Reshaping a minibinder against a putative nitroreductase

A tryptophan sits on a helix of a putative NAD(P)H nitroreductase, with a phenylalanine one turn away. Their rings offer a broad aromatic surface, while a largely polar stretch of helix and loop offers hydrogen bonds. Here an 86-residue minibinder spanning both patches is changed round by round, always starting from the best design so far, the current lead. All structures and changes in binding come from computational prediction, and none has been measured.

Target sequence: MPDALDLLKTRRSLKPLEMTGPGPSPAELETILTIGARVPDHGKIVPWRFIVFEGDARAKAGEIFAKVFRAKNVTATPDQVETEKKRFTHAPLVIGVVSKTSKHPKVPPWEQELSAGASAMNIVHAAHALGYVANWLTGWMAFDRDVLNALGLNEDEKIAGFIHIGKSERPTDDRPRPALSDIVTRF

Starting binder: SRKRRKLRRILRRFARKAKKADFANEVQLVMQALNSALGRQAKELGDEEALEVAKRLQDLVFNLFKDDDVDLEEAQRKFREFIRAQ

This is the structural model for those sequences.
């Protein structure tokens, strides 16, 4: 089991195309989702929810992407449509994190959206803690209302991210991080 | 010509929309909406130039966003360059 500091200091995303199976077991998925739900959620609101895409559901999501893409991109080639259709099929598991905001007398929508972001990041951490790799992605399908409606989102709901989860056969190179002097001010 | 002037008007409208975008995927949605508008003009008016522009636009969209790593400024720059070349 990785030390928490080592995990937090070293984890790195992997492109879904490079991920392999198997995906998390049912018990591991429950652990991941439980950790995703363990965030500052403003108690009574719970301003997020999850959509699990595993097995055939990944391809069913792809059919939605392909249908909407084709309708809006009348000159798309079959290969271009196929690329969109396969988006969710490279990783064995995708978790959609839904930002579910509402009007609240004490909690502005901004703080509710931050809670969804915290949830998404906890899912990423949980996947890595269990020996998986994760990648928090969006793409056009996260913002297209026709896609979102077909995925069952209400008009007030947004995708915070699609977390792709799988195994890695290779080490992932790190990327540059911002210098602390550029992002820290002492008051 | 009248078709050419309408085509330029459509292109300018969507260039303005992309300039107002707040993030890269919003630029992609603007480009896809432009593709739809060009497709309609090609079909409704028999505008062959609009169809060819739509095809080139689709290739740009595919290549620019396939890896989901383009930032807002690059997306806006590439789209602006595309519009200018038409």
């Amino acid at each position: 089991m990785p030390d928490a500091l080592d995990l937090l200091k070293t984890r790195r995303s992997l492109k879904p195309l490079e991920m392999t199976g198997p995906g998390p077991s049912p018990a591991e998925l429950e652990t991941i989702l439980t950790i995703g739900a363990r965030v500052p959620d403003h108690g009574k609101i719970v301003p997020w929810r999850f959509i699990v895409f595993e097995g055939d559901a990944r391809a069913k999501a792809g059919e939605i992407f392909a249908k909407v893409f084709r309708a809006k991109n009348v000159t798309a080639t079959p290969d271009q449509v196929e690329t969109e259709k396969k988006r969710f099929t490279h990783a064995p598991l995708v978790i959609g994190v839904v930002s579910k905001t509402s009007k609240h007398p004490k909690v502005p929508p901004w703080e509710q959206e931050l809670s969804a972001g915290a949830s998404a990041m906890n899912i990423v951490h949980a996947a890595h803690a269990l020996g998986y790799v994760a990648n928090w992605l969006t793409g056009w399908m996260a913002f297209d209302r026709d896609v979102l409606n077909a995925l069952g989102l209400n008009e007030d709901e947004k995708i915070a991210g699609f977390i792709h989860i799988g195994k890695s056969e290779r080490p992932t190179d790190d990327r540059p991080r911002p210098a602390l002097s550029d992002i820290v001010t002492r008051f | 010509s009248r078709k050419r002037r309408k085509l330029r008007r459509i292109l300018r409208r969507f260039a303005r929309k992309a300039k107002k975008a707040d993030f890269a995927n919003e630029v992609q949605l603007v480009m896809q909406a432009l593709n739809s508008a060009l497709g309609r003009q090609a079909k409704e008016l028999g505008d062959e130039e609009a169809l060819e522009v739509a095809k080139r636009l689709q290739d740009l969209v595919f290549n620019l966003f396939k890896d989901d790593d383009v930032d807002l400024e690059e997306a806006q720059r590439k789209f602006r360059e595309f519009i200018r070349a038409q």

At the outset, binder residues Phe23, Asn25, Gln28 and Leu29 cover the target's aromatic pair, Trp140 and Phe143. Farther along the binder's second helix, Gln32, Asn35 and Ser36 meet the target segment from Lys72 to Thr75. The binder's third helix runs past target Thr75, Gln80, Thr83 and Arg87.

Round 1 tries Q32I+F62Y+K66E, and predicted binding is sharply reduced. In the starting binder, Gln32 rests against target Asn73, Phe62 lies on target Gln80 and Thr83, and Lys66 hydrogen-bonds through its backbone to target Arg87. The variant cannot be placed reliably on the target, and this round alone cannot separate the three substitutions.

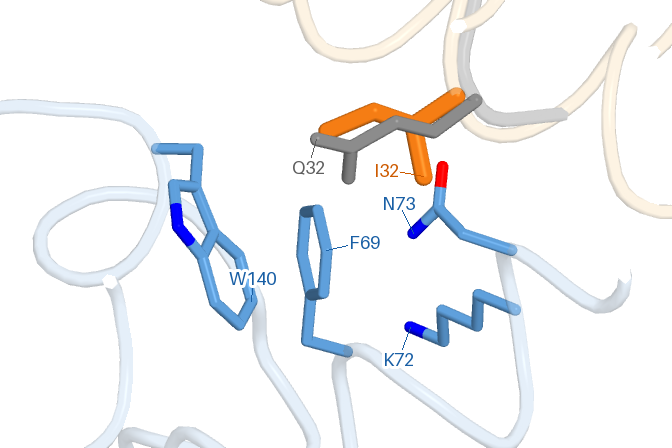
Q32I near target Phe69, Lys72, Asn73 and Trp140, with the old side chain in gray, the new one in orange and target residues in blue. Each close-up shows one of several predicted models, with close polar atoms joined by dashes; the text counts only contacts that most of the models share.

Round 2 tests F62Y alone, which is predicted to be neutral. Tyrosine adds a hydroxyl but keeps the ring against target Gln80 and Thr83. Elsewhere, binder Gln58 gains contact with target Phe69, while binder Ser36 loses its hydrogen bond to target Lys72. The previous loss therefore probably involves Q32I, K66E or both. The starting design remains the current lead.

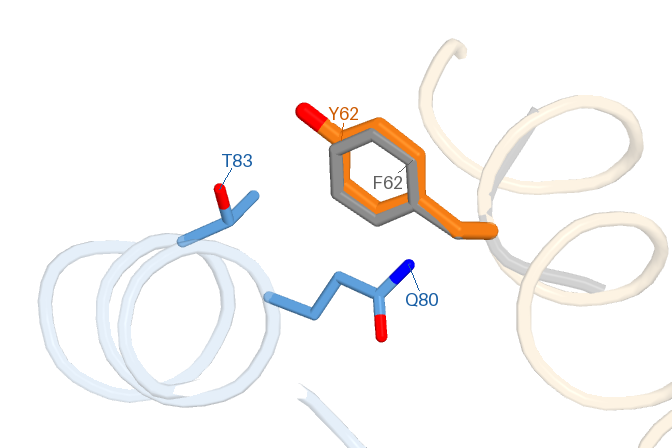
F62Y beside target Gln80 and Thr83.

In round 3, Q28R is predicted to impair binding severely. Binder Gln28 lies against target Trp140, and with arginine there is no dependable bound arrangement. A longer, positively charged side chain may be hard to accommodate beside that ring.

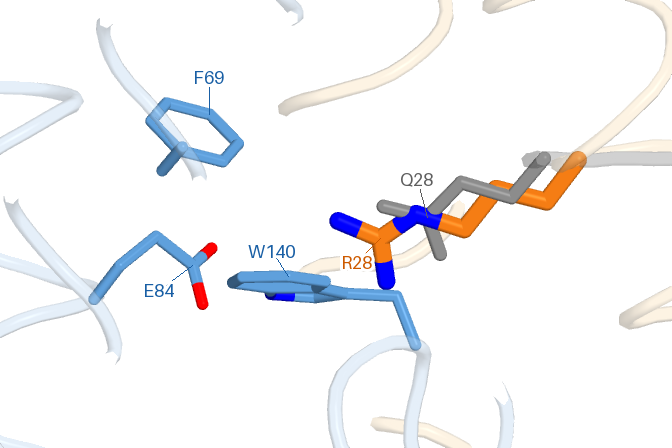
Q28R with target Phe69, Glu84 and Trp140.

Round 4 brings N35E, which is expected to hurt. Binder Asn35 touches target Asn73 and hydrogen-bonds to Thr75 and the Val74 backbone in the same target loop. Glutamate is longer, carries a charge and lacks the amide's hydrogen-bond donor. Any of these could matter, but the variant's placement is too uncertain to say which.

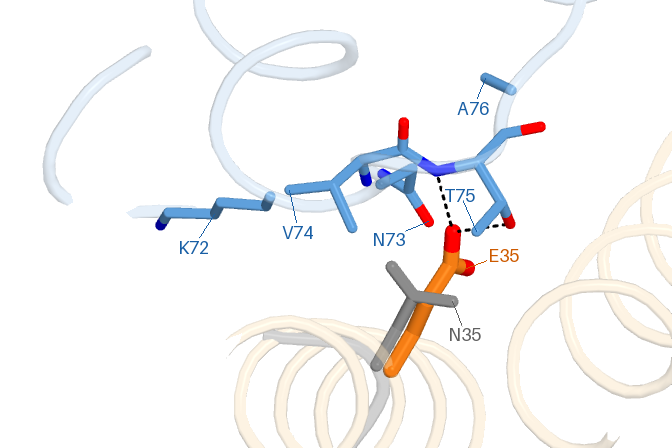
N35E alongside target residues Lys72 through Ala76.

For L29I, in round 5, the predicted effect is negative. Binder Leu29 contacts both Trp140 and Phe143 of the target, whereas the isoleucine variant finds no convincing fit. The two side chains are equal in size and both hydrophobic, so shape is the likely issue: isoleucine branches closer to the backbone and suits a helix less well.

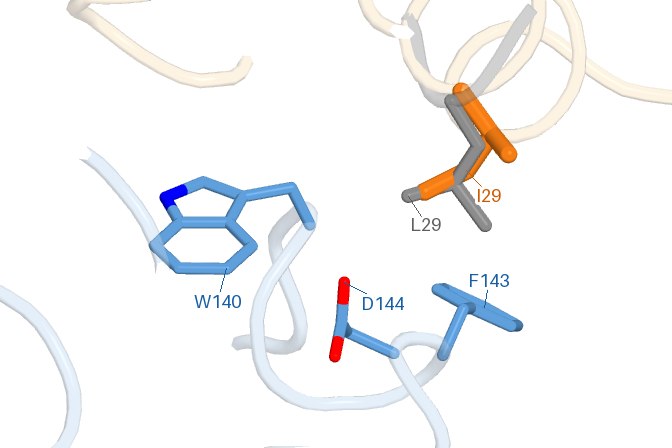
L29I next to target Trp140, Phe143 and Asp144.

Round 6 makes Q58I, and predicted binding falls steeply. From the binder's third helix, Gln58 reaches target Asn73, Thr75 and Ala76. No trustworthy contacts emerge for isoleucine, but a flexible amide plausibly suits this rather polar loop better than a branched hydrocarbon does.

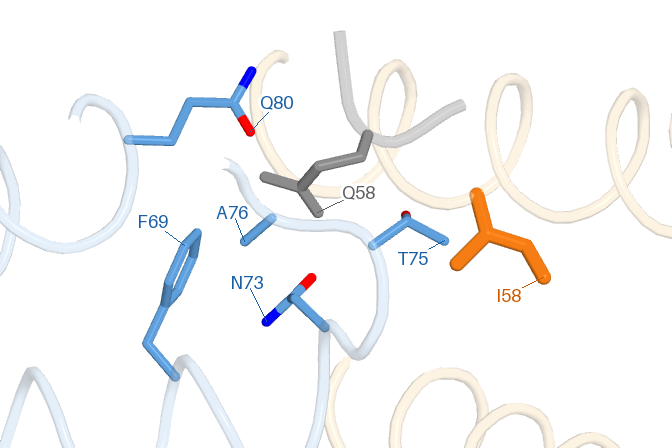
Q58I overlaid on the earlier design's pose, with target Phe69, Asn73, Thr75, Ala76 and Gln80.

Round 7 combines L29I+Q58L and is predicted to be strongly deleterious. It alters the residues facing both the target's aromatic pair and its Asn73 loop, leaving the binding geometry unresolved. Since L29I is already unfavorable alone, the share due to leucine at binder position 58 is unknown.

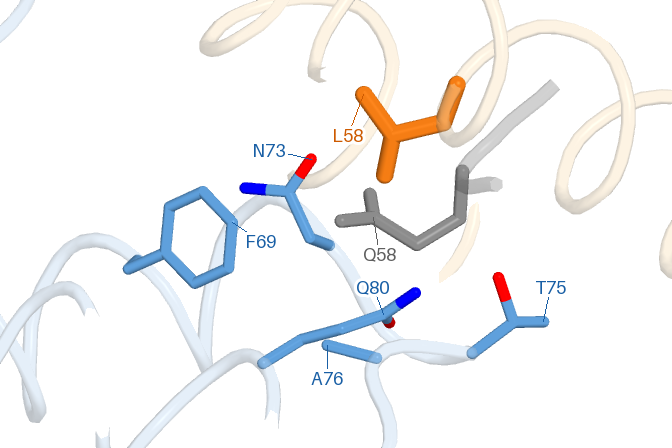
Q58L overlaid on the earlier design's pose, with target Phe69, Asn73, Thr75, Ala76 and Gln80.

With S36T in round 8, predicted binding is essentially unchanged. Threonine keeps a hydroxyl and, like serine, hydrogen-bonds to the backbone of target Lys72. Its extra methyl seems to add little, and the starting design is still the current lead.

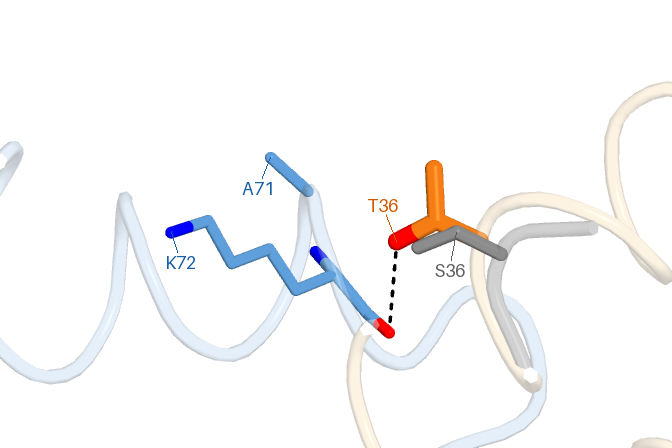
S36T beside target Ala71 and Lys72.

Round 9 introduces N25G, and predicted binding is improved. Binder Asn25 sits against target Gly139 and Phe143, while glycine only grazes these and Trp140. The gains appear elsewhere: binder Glu26 meets target Phe143, binder Leu29 reaches target Asp144, and binder Gln58 touches target Gln80. Removing a side chain may let the surrounding residues settle more snugly. N25G is carried forward.

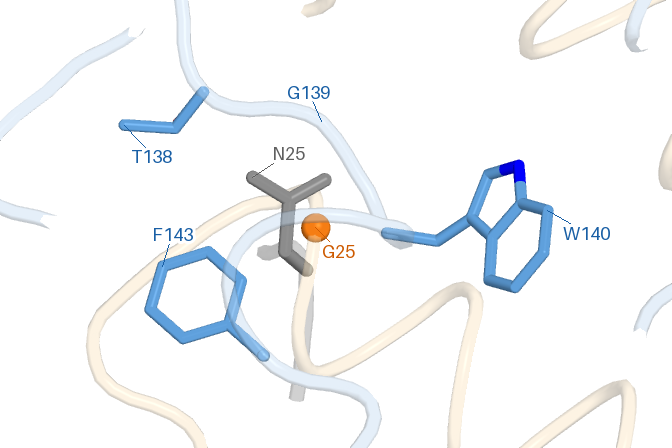
N25G with target Thr138, Gly139, Trp140 and Phe143.

Round 10 adds E26K+F62H, which is expected to help greatly. Both binder positions keep their partners, Lys26 on target Phe143 and His62 on target Gln80 and Thr83. The new contact is a salt bridge between binder Asp69 and target Lys15. Lysine may suit an aromatic neighbor better than glutamate does, and histidine offers a more polar ring to a polar surface, but neither substitution is tested alone. Both join the current lead.

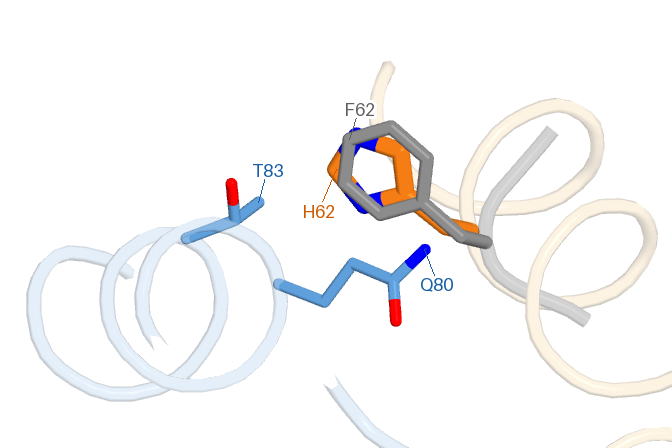
F62H beside target Gln80 and Thr83.

In round 11, Q28D+N35Q has a strongly negative predicted effect. The shorter Asp28 of the binder loses steady contact with target Trp140. Binder Gln35 hydrogen-bonds to target Asn73 in place of Val74 and Thr75. New contacts form elsewhere, including binder Lys43 on target Val74, but binder Phe23, Leu29 and Gln32 part from target Phe143, Asp144 and Phe69, respectively. That scattered loss of packing may outweigh the gains.

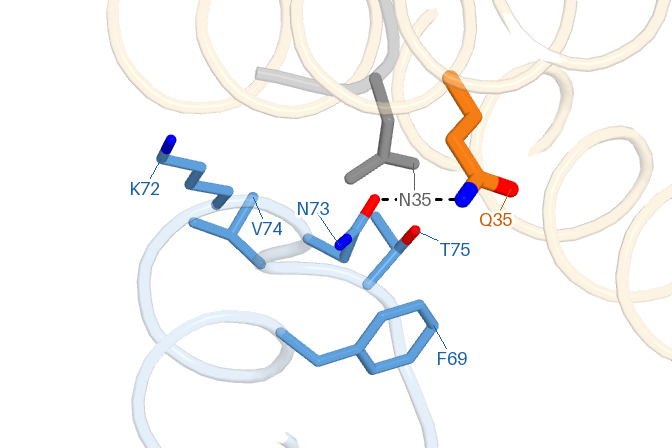
N35Q among target Phe69, Lys72, Asn73, Val74 and Thr75.

Round 12 tries Q28D+L29I+N35Q, and predicted binding is far below that of the current lead. Binder Asp28 only brushes target Gly139 and Trp140, binder Ile29 keeps the aromatic pair but loses target Asp144, and binder Gln35 has just a hydrogen bond to target Asn73. Binder Phe23 and Gln32 again lose packing, suggesting that the second helix and the loop before it sit less well.

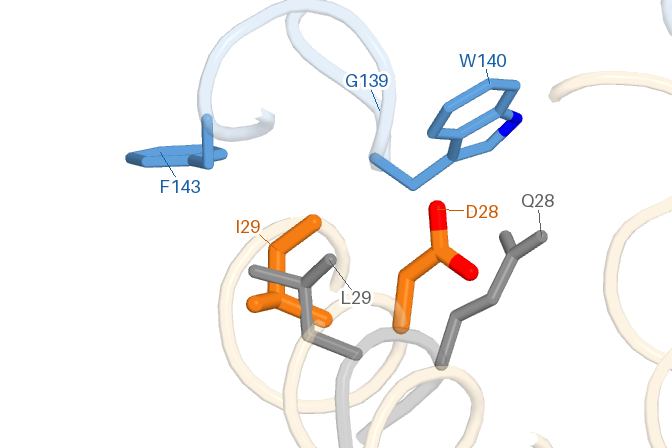
L29I and Q28D near target Gly139, Trp140 and Phe143, with the old binder superimposed on the new pose.

Round 13, G25D+Q28H+N35H, is predicted to impair binding heavily. Binder Asp25 hydrogen-bonds to target Thr138 and the Gly139 backbone, binder His28 stays on target Trp140, and binder His35 engages the target from Lys72 to Thr75. These local contacts do not explain the result. The cost may lie with binder Lys26, Leu29 and Gln32, which lose target Phe143, Asp144 and Phe69, respectively. The first two of those contacts arrived with glycine at position 25.

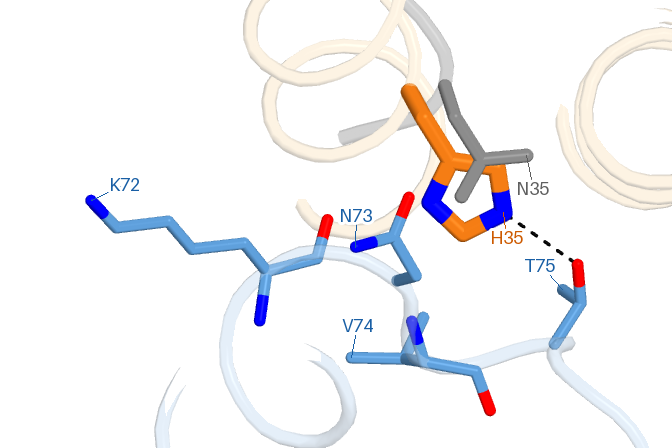
N35H alongside target Lys72, Asn73, Val74 and Thr75.

Round 14 tries F23H+Q28D+V61I, which is predicted to be beneficial. Binder His23 preserves the ring contact with target Phe143 and adds packing and a hydrogen bond to target Thr138. Binder Asp28 holds on to target Trp140 this time, and binder Ile61 skims target Asn73, where valine had no steady partner.

The polar contacts also rearrange. Binder Gln32 and Asn35 now hydrogen-bond to target Asn73, with Asn35 giving up its bonds to target Val74 and Thr75, and binder Ser36 bonds backbone to backbone with target Lys72. No single substitution can take the credit, though aspartate at position 28 is evidently tolerated in this company, which casts suspicion on N35Q in rounds 11 and 12. All three substitutions enter the current lead.

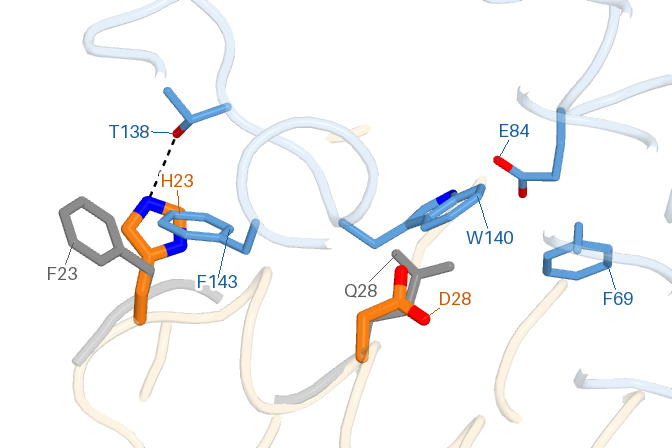
F23H and Q28D with target Phe69, Glu84, Thr138, Trp140 and Phe143.

In round 15, S36V+I61P+K66L greatly reduces predicted binding. Binder Ser36 and Lys66 make backbone hydrogen bonds to target Lys72 and Arg87, and binder Ile61 lies lightly against target Asn73. The variant has no reliable placement to compare. Proline lacks the backbone hydrogen that a helix relies on and could distort the third helix, although the other substitutions may contribute. None is kept.

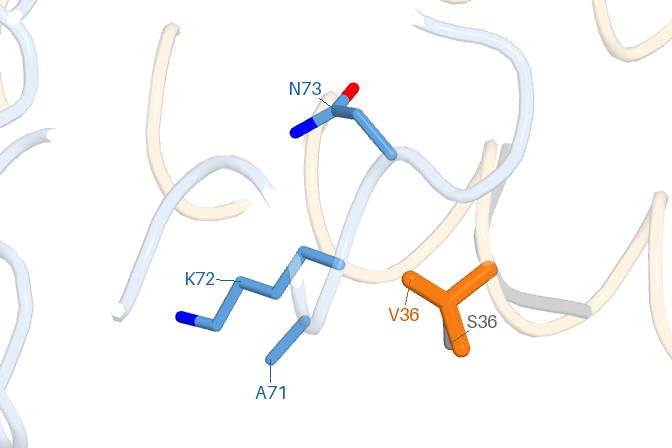
S36V overlaid on the earlier design's pose, with target Ala71, Lys72 and Asn73.

The best design overall comes from round 14. It carries F23H+N25G+E26K+Q28D+V61I+F62H and is predicted to bind far better than the start, with a confidently modelled interface.

Final binder: SRKRRKLRRILRRFARKAKKADHAGKVDLVMQALNSALGRQAKELGDEEALEVAKRLQDLIHNLFKDDDVDLEEAQRKFREFIRAQ

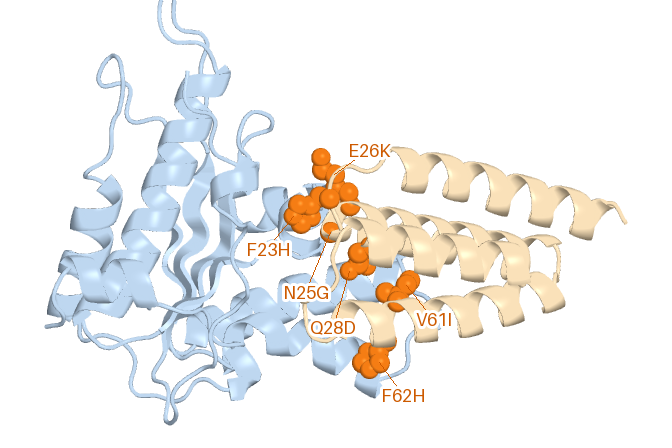
The final complex, with the target in pale blue, the binder in pale orange and side chains that differ from the start as orange spheres.

Around the target's Trp140 and Phe143, the predictions favor leucine at binder position 29 and tiny glycine at 25. As parts of combined changes, they also favor a ring that can hydrogen-bond at 23 and lysine at 26. Position 28 takes glutamine or, depending on the accompanying substitutions, aspartate.

Along the target's Asn73 loop, they favor keeping the binder's amides, Gln32, Asn35 and Gln58, with a small residue such as serine or threonine at 36. A ring at binder position 62, histidine in the best design, covers target Gln80 and Thr83. Beyond it, the binder backbone at 65 and 66 holds target Arg87, binder Asp68 rests on target Leu137, and binder Asp69 pairs with target Lys15.

The predictions argue against arginine at binder position 28, isoleucine at 29 or 58 and side chains larger than asparagine at 35, and less directly against proline within the third helix. They also discourage gaining hydrogen bonds at one spot at the price of packing on the target's aromatic rings.